Researcher: The target is a response regulatory domain-containing protein from Actinomycetes: MTRVLICDDDAMIGQALHEVLAAESDLTVVGVARTAPDAVRQAEQHSPDVVVLDVRMPGGGGLLVARELRWRCPETRVMVFSAHADPETVAEMRRSGVTEYLVKGVPNTEIVDTVRKLARGPFGKL

The starting minibinder is: SLIEEQKRRLEEAREAMHEAYEELKASSSASPEKKARARAAYYQGIFIFAAVRDKLNELEREEAQ

Predicted complex (target, then binder):
Amino acid sequence: MTRVLICDDDAMIGQALHEVLAAESDLTVVGVARTAPDAVRQAEQHSPDVVVLDVRMPGGGGLLVARELRWRCPETRVMVFSAHADPETVAEMRRSGVTEYLVKGVPNTEIVDTVRKLARGPFGKL
Amino acid sequence: SLIEEQKRRLEEAREAMHEAYEELKASSSASPEKKARARAAYYQGIFIFAAVRDKLNELEREEAQ
């Protein structure tokens, strides 16, 4: 069971992501955070396998979350789910350890497949 | 203008999201497969609307500078 934390300040997005991910029998949503400080707190509290992260959030934005989790939760994998992917933002996130960057609007199956890919890690965990 | 075009896209995305929601409500007696497709379409409509909205907000912020 892959444990997922959702980080997005838009309530409709958070609910839709919850529904998309929770529909999969191998995934469970352990929380939804709507601010950067709360995202860091919930990640430490829940120890999720994967974080689905929006770039823009109150209290420091998604970049703060990615940087903090790299240090605080090194086994947690982070993917971005964002409205757009300008090169500077993508580059900053990649320097913070984010390996997957999805644009809002991709097929829902791509969201799910990316979560599963991150949960397996580079060594193909079972 | 670029902002006016993006406002038009936002209204179109809002209408599409609303239509998908109405189809999801109407699917209550449909097959499980048809209900699942309607639900997926609604959630994707939400993601598209949010992306268009966020792009418009960025354009308006840039113009104000």
């Amino acid at each position: 069971m892959t444990r997922v934390l959702i980080c997005d300040d838009d309530a409709m997005i958070g609910q839709a992501l919850h529904e998309v991910l929770a529909a999969e029998s191998d995934l469970t949503v352990v929380g939804v955070a709507r601010t950067a400080p709360d995202a860091v707190r919930q990640a430490e509290q829940h120890s999720p396998d994967v974080v689905v992260l929006d770039v823009r959030m109150p209290g420091g934005g998604g970049l703060l979350v990615a940087r903090e989790l790299r240090w605080r939760c090194p086994e947690t994998r982070v993917m971005v789910f964002s409205a757009h992917a300008d090169p500077e933002t993508v580059a900053e996130m990649r320097r913070s350890g984010v390996t997957e960057y999805l644009v809002k609007g991709v097929p829902n199956t791509e969201i799910v497949d990316t979560v599963r890919k991150l949960a397996r890690g580079p060594f193909g965990k079972l | 203008s670029l902002i006016e075009e993006q406002k038009r896209r936002l209204e179109e995305a809002r209408e599409a999201m609303h239509e998908a929601y109405e189809e999801l409500k109407a699917s209550s007696s449909a097959s499980p497969e048809k209900k699942a497709r309607a639900r997926a379409a609604y959630y994707q409509g939400i993601f598209i609307f949010a992306a268009v909205r966020d792009k418009l907000n960025e354009l308006e912020r840039e113009e104000a500078q």

Modeller: All structures and binding effects here are predicted, not measured.

Researcher: The first candidate changes binder Met17 to Leu, Tyr43 to His and Gly45 to Gln. What happens?

Modeller: Predicted affinity is about the same, so the starting design remains the baseline. His43 keeps tyrosine's contacts with target Ala16, Glu19 and Val20 and adds a hydrogen bond to Glu19. Losses may offset that: Leu17 gives up target Met12, and binder Asp54 leaves target Ala83.

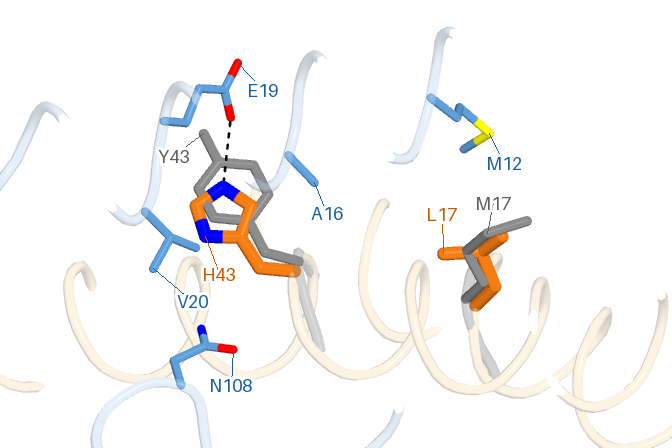
Tyr43 to His and Met17 to Leu, with old side chains gray, new ones orange, and target residues, including Met12 and Glu19, blue. These views use one predicted model apiece and draw its polar contacts as dashes; the text follows the consensus of the predictions, so the two can differ.

Researcher: What about binder Gln44 to Asp, Ile48 to Met and Ala50 to Lys?

Modeller: This is predicted to bind far worse, with no reliable placement on the target. In the baseline, Gln44 hydrogen-bonds to the backbone of target Gly105, and Ala50 rests against target Ile13. A long, charged lysine may suit that nonpolar spot poorly, though its effect isn't isolated.

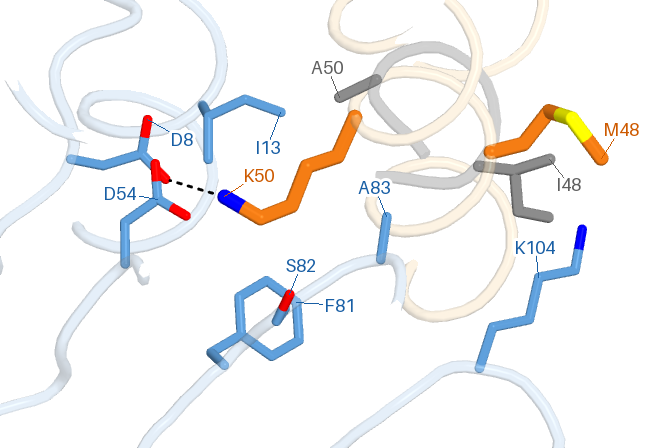
Ala50 to Lys and Ile48 to Met, with target Ile13, Phe81 and Lys104.

Researcher: And binder Tyr43 to Asn, Ile48 to Lys and Ala51 to Gln?

Modeller: The set is computed to be roughly neutral and isn't kept. Asn43 still touches target Ala16 and Val20 and hydrogen-bonds to Glu19, while Gln51 retains alanine's contacts with target Ala83 and Lys104. Binder Arg39 gains a salt bridge to target Glu19, and binder Gln44 bonds to the target backbone at Val106 and Asn108, without evident benefit.

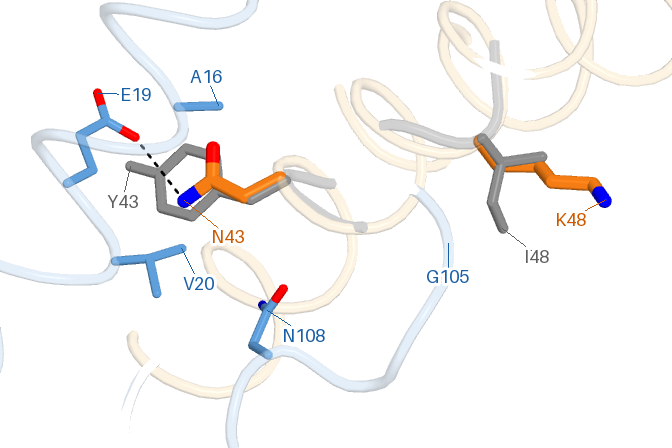
Tyr43 to Asn and Ile48 to Lys, with target Ala16, Glu19 and Gly105.

Researcher: How do binder Ala40 to Leu, Tyr43 to Arg and Ile46 to Val fare?

Modeller: The modelled interface deteriorates sharply, leaving the binding geometry uncertain. Ala40 has a backbone hydrogen bond with target Asn108 in the baseline, and Ile46 lies against target Met12 and Ala16. The shorter valine may loosen that packing, but either accompanying change could be responsible.

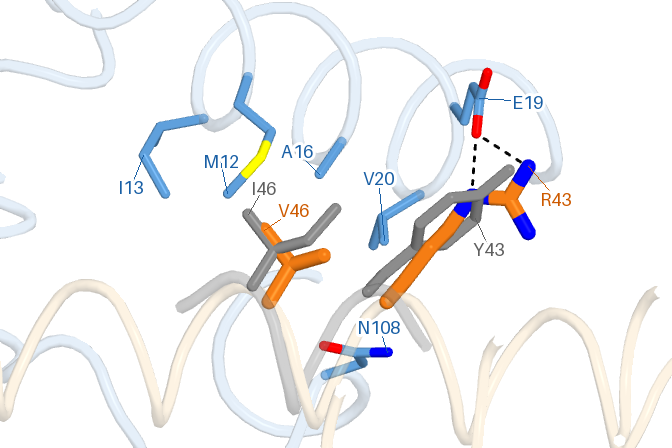
Tyr43 to Arg and Ile46 to Val, with target Met12, Ala16 and Glu19.

Researcher: Suppose the binder takes Tyr43 to His, Phe47 to Val and Asp54 to Glu.

Modeller: Predicted affinity decreases greatly, and no dependable complex emerges. Phe47 normally sits among target Ile13, Ala16, Leu17, Val20, Phe81 and Ile111. Valine is probably too small to fill that hydrophobic pocket.

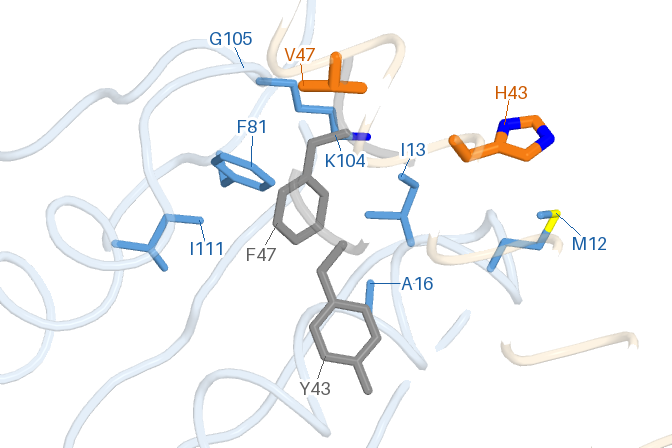
Phe47 to Val and Tyr43 to His, with target Ile13, Phe81 and Ile111.

Researcher: What follows from binder Ala50 to Val, Ala51 to Ile and Glu58 to Gln?

Modeller: They are computed to be strongly unfavorable, with the docking unresolved. The baseline's Ala50 meets target Ile13, and its Ala51 meets target Ala83 and Lys104, so branched replacements may crowd the interface. Glu58's hydrogen bond to target His84 is also at stake.

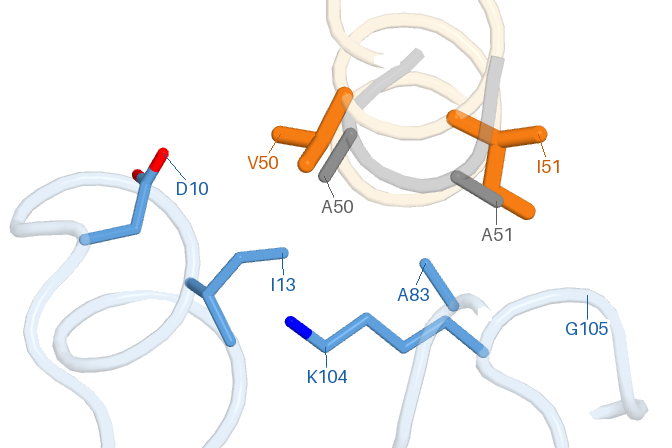
Ala51 to Ile and Ala50 to Val, with target Ile13, Ala83 and Lys104.

Researcher: And binder Gln44 to Ile, Phe47 to Trp and Glu58 to Tyr?

Modeller: That candidate is predicted to bind much worse and cannot be placed confidently. Isoleucine's side chain cannot reproduce glutamine's hydrogen bond to target Gly105, and tryptophan may be too bulky for phenylalanine's pocket.

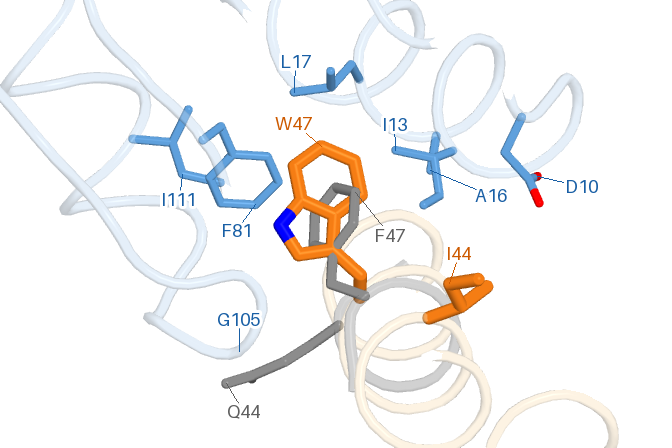
Phe47 to Trp and Gln44 to Ile, with target Leu17, Phe81 and Gly105.

Researcher: What do binder Glu19 to Arg, Ser28 to Lys and Tyr43 to Asp do?

Modeller: Predicted affinity decreases steeply, without a trustworthy bound structure. The first two positions have no stable target contact in the baseline, so suspicion falls on Asp43, which would put a negative charge beside the target's Glu19.

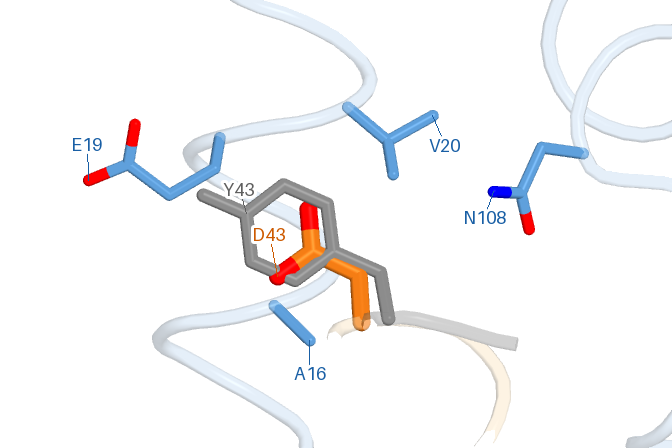
Tyr43 to Asp laid onto the baseline pose, with target Ala16, Glu19 and Val20.

Researcher: How about binder Glu23 to Arg, Ser27 to Asn and Ala51 to Gln?

Modeller: Predicted binding is essentially unchanged, and the baseline stays. Only Gln51 of the three touches the target, at Ala83 and Lys104 as alanine does. Binder Gln44 again gains bonds to the backbone of target Val106 and Asn108, suggesting that Gln51 subtly shifts how the helix sits.

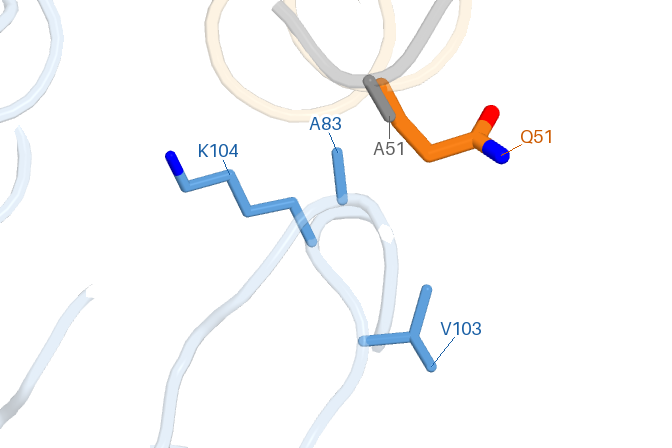
Ala51 to Gln, with target Ala83, Val103 and Lys104.

Researcher: What happens with binder Ile48 to Val, Ala51 to Val and Val52 to Tyr?

Modeller: The modelled interface deteriorates. Val51 keeps target Lys104 but loses Ala83, perhaps because branching near the backbone fits badly here. Position 48 still only grazes target Gly105, and position 52 stays out of steady contact.

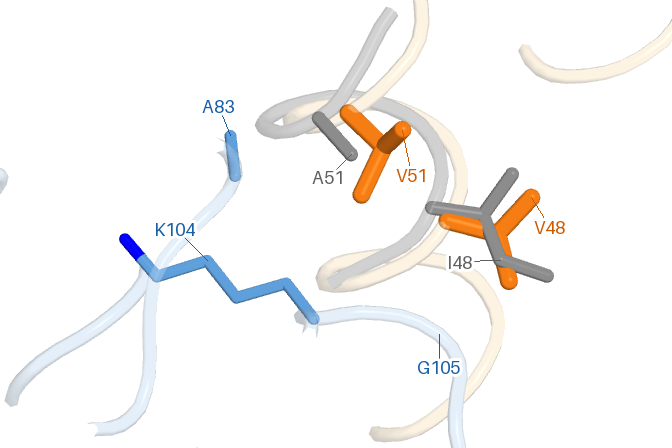
Ala51 to Val and Ile48 to Val, with target Ala83, Lys104 and Gly105.

Researcher: And binder Tyr43 to Phe, Phe47 to Tyr and Ala51 to Lys?

Modeller: The combination is computed to be highly unfavorable, with no clear binding mode. Tyr47 would push a hydroxyl into the hydrophobic pocket, and Lys51 would bring positive charge near target Lys104. Either could contribute.

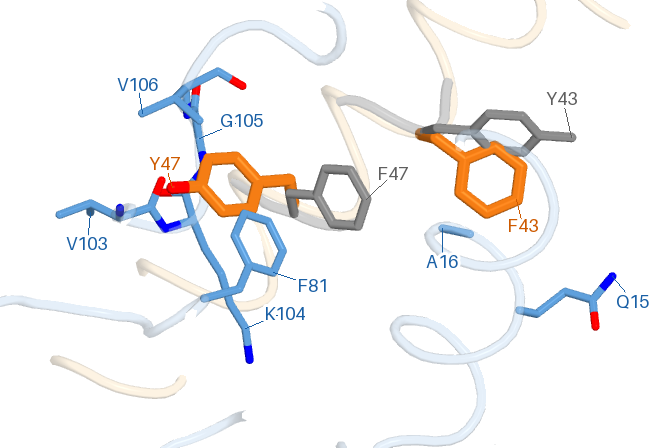
Tyr43 to Phe and Phe47 to Tyr laid onto the baseline pose, with target Ala16, Phe81 and Lys104.

Researcher: Consider binder Ile48 to Ser, Ala51 to Glu and Asp54 to Met.

Modeller: It is predicted to bind far worse, and its position is uncertain. The baseline's Ala51 and Asp54 both lean on target Ala83. These changes move a negative charge along that patch, but the contacts don't establish a cause.

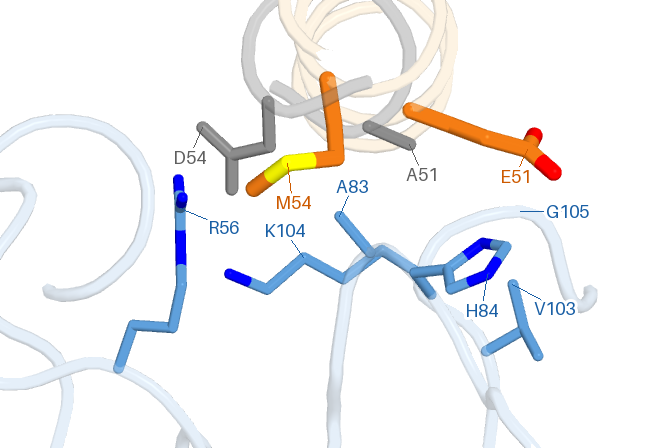
Asp54 to Met and Ala51 to Glu, with target Arg56, Ala83 and Lys104.

Researcher: What about binder Ala40 to Glu, Tyr43 to His and Ala51 to Gln?

Modeller: Predicted affinity increases, making this the new baseline. Glu40 rests against target Asn108 in place of the backbone hydrogen bond. His43 keeps tyrosine's packing and hydrogen-bonds to target Glu19 and Asn108, while Gln51 bonds to the backbone of target Lys104. Binder Gln44 trades target Gly105 for Asn108 and the Val106 backbone. This richer polar network plausibly explains the gain, and may need the combination, since His43 and Gln51 each appear in neutral candidates too.

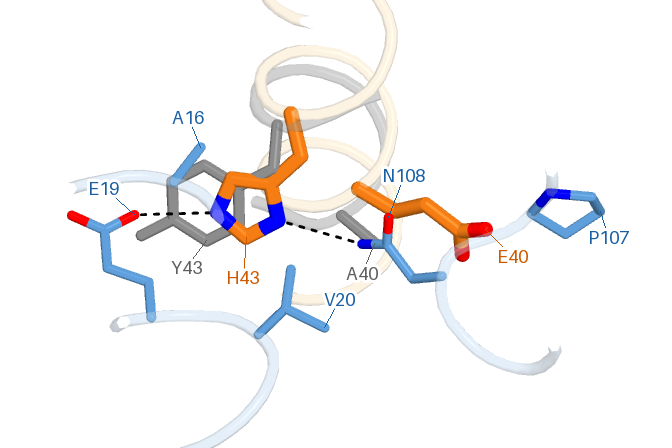
Tyr43 to His and Ala40 to Glu, with target Glu19 and Asn108.

Researcher: From that baseline, how do binder Glu40 to Arg, His43 to Asn and Phe47 to Ile fare?

Modeller: The modelled interface deteriorates severely, with no convincing docked arrangement. Isoleucine probably cannot match the aromatic ring's reach toward target Leu17, Phe81 and Ile111. His43's link between target Glu19 and Asn108 may also be lost.

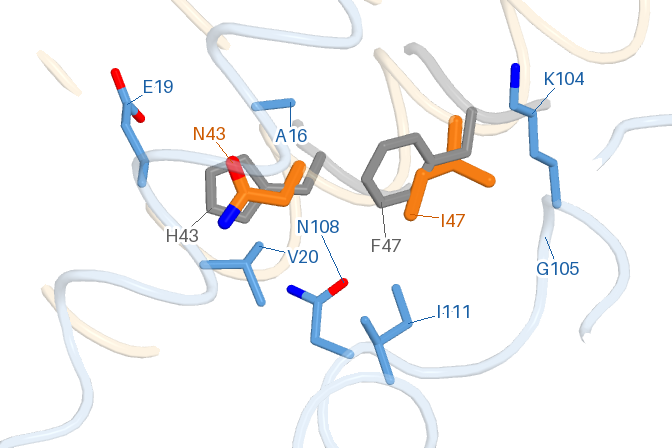
Phe47 to Ile and His43 to Asn, with target Glu19, Asn108 and Ile111.

Researcher: And binder Gln44 to His, Arg53 to Asn and Asp54 to Ile?

Modeller: These are computed to be very unfavorable, and the complex is poorly defined. Neutral Asn53 cannot keep arginine's salt bridge with target Asp10, and His44 may miss glutamine's hydrogen bonds to target Val106 and Asn108.

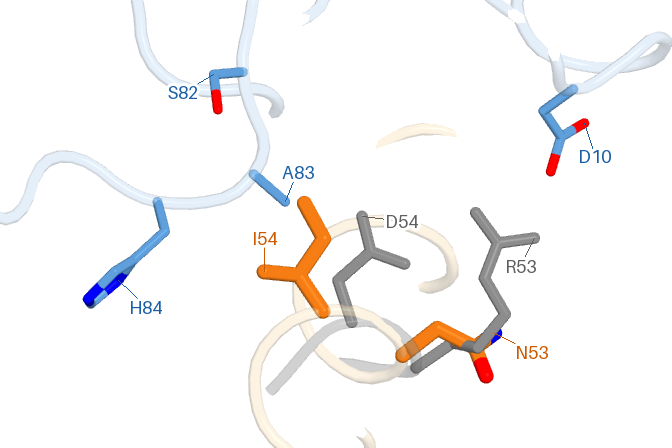
Asp54 to Ile and Arg53 to Asn laid onto the baseline pose, with target Asp10, Ala83 and His84.

Researcher: What comes of binder His43 to Ser, Gln44 to Thr and Glu58 to Leu?

Modeller: Predicted affinity decreases sharply. Ser43 keeps the hydrogen bond to target Asn108 but loses Ala16, Glu19 and Val20. Thr44 loses both hydrogen bonds and merely brushes target Asn108, so both side chains seem too short. Position 58 still only skims target His84.

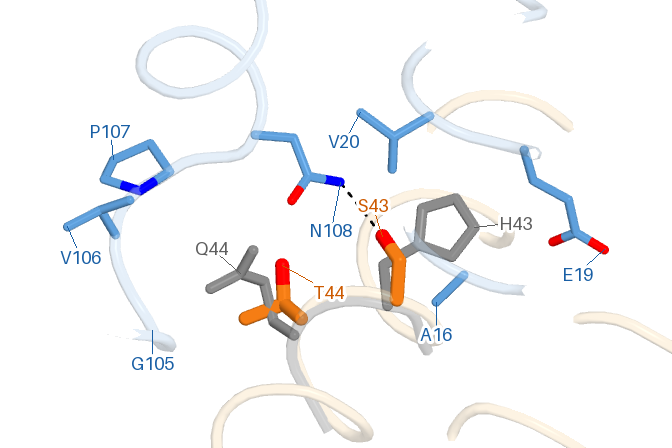
His43 to Ser and Gln44 to Thr, with target Glu19, Val106 and Asn108.

Researcher: How about binder Ala13 to Lys, Glu22 to Leu and Asp54 to Glu?

Modeller: The modelled interface improves, and all three changes are kept. Where Asp54 only touches target Ala83, Glu54 adds a salt bridge to target Arg56, plus packing and a hydrogen bond with His84, presumably through its extra methylene. Lys13 and Leu22 make no lasting target contact, yet on their helix Arg14 now pairs with target Asp10, and binder Arg14 and His18 meet target Met12. Binder Glu40, Ile46 and Phe47 lose contact with target Asn108, Ala16 and Ile13, respectively. Glu54 is a likely contributor, though it isn't isolated and doesn't rescue the earlier Val47 candidate.

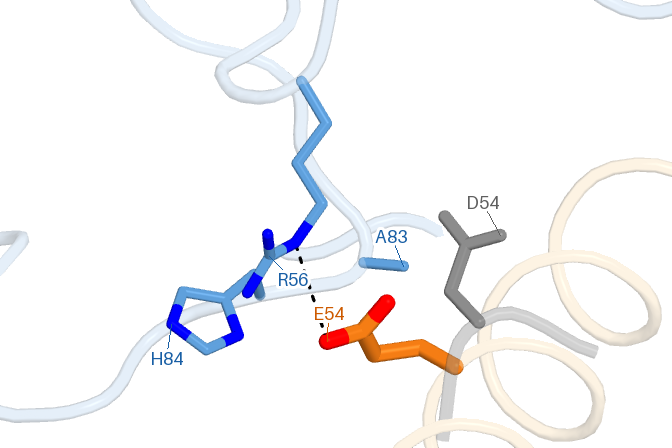
Asp54 to Glu, with target Arg56, Ala83 and His84.

Researcher: Which design is best overall?

Modeller: This latest baseline, which is predicted to bind far better than the start. It carries Lys13, Leu22, Glu40, His43, Gln51 and Glu54: SLIEEQKRRLEEKREAMHEAYLELKASSSASPEKKARAREAYHQGIFIFAQVREKLNELEREEAQ

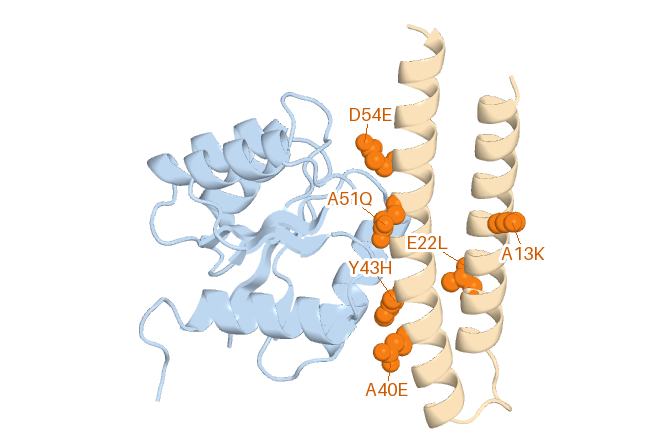
The final complex, with the target pale blue, the binder pale orange and side chains that differ from the start as orange spheres.

Researcher: What does this target want from a binder?

Modeller: The predictions favor a hydrophobic center on the binder's second helix, with Phe47 against target Ala16, Leu17, Phe81 and Ile111, and Ile46 against target Met12 and Ile13. Around it, they favor polar side chains long enough to reach their partners: His43 for target Glu19 and Asn108, Gln44 for target Val106 and Asn108, and Gln51 for the backbone of target Lys104. Complementary charges line the edge, pairing binder Arg14 and Arg53 with target Asp10, binder Lys25 with target Glu19, and binder Glu54 with target Arg56.

Because changes come in groups, the warnings are tentative. On the binder, the predictions favor keeping Phe47 and Gln44, leaving position 50 small, and avoiding aspartate or serine at 43 and beta-branched or charged side chains at 51.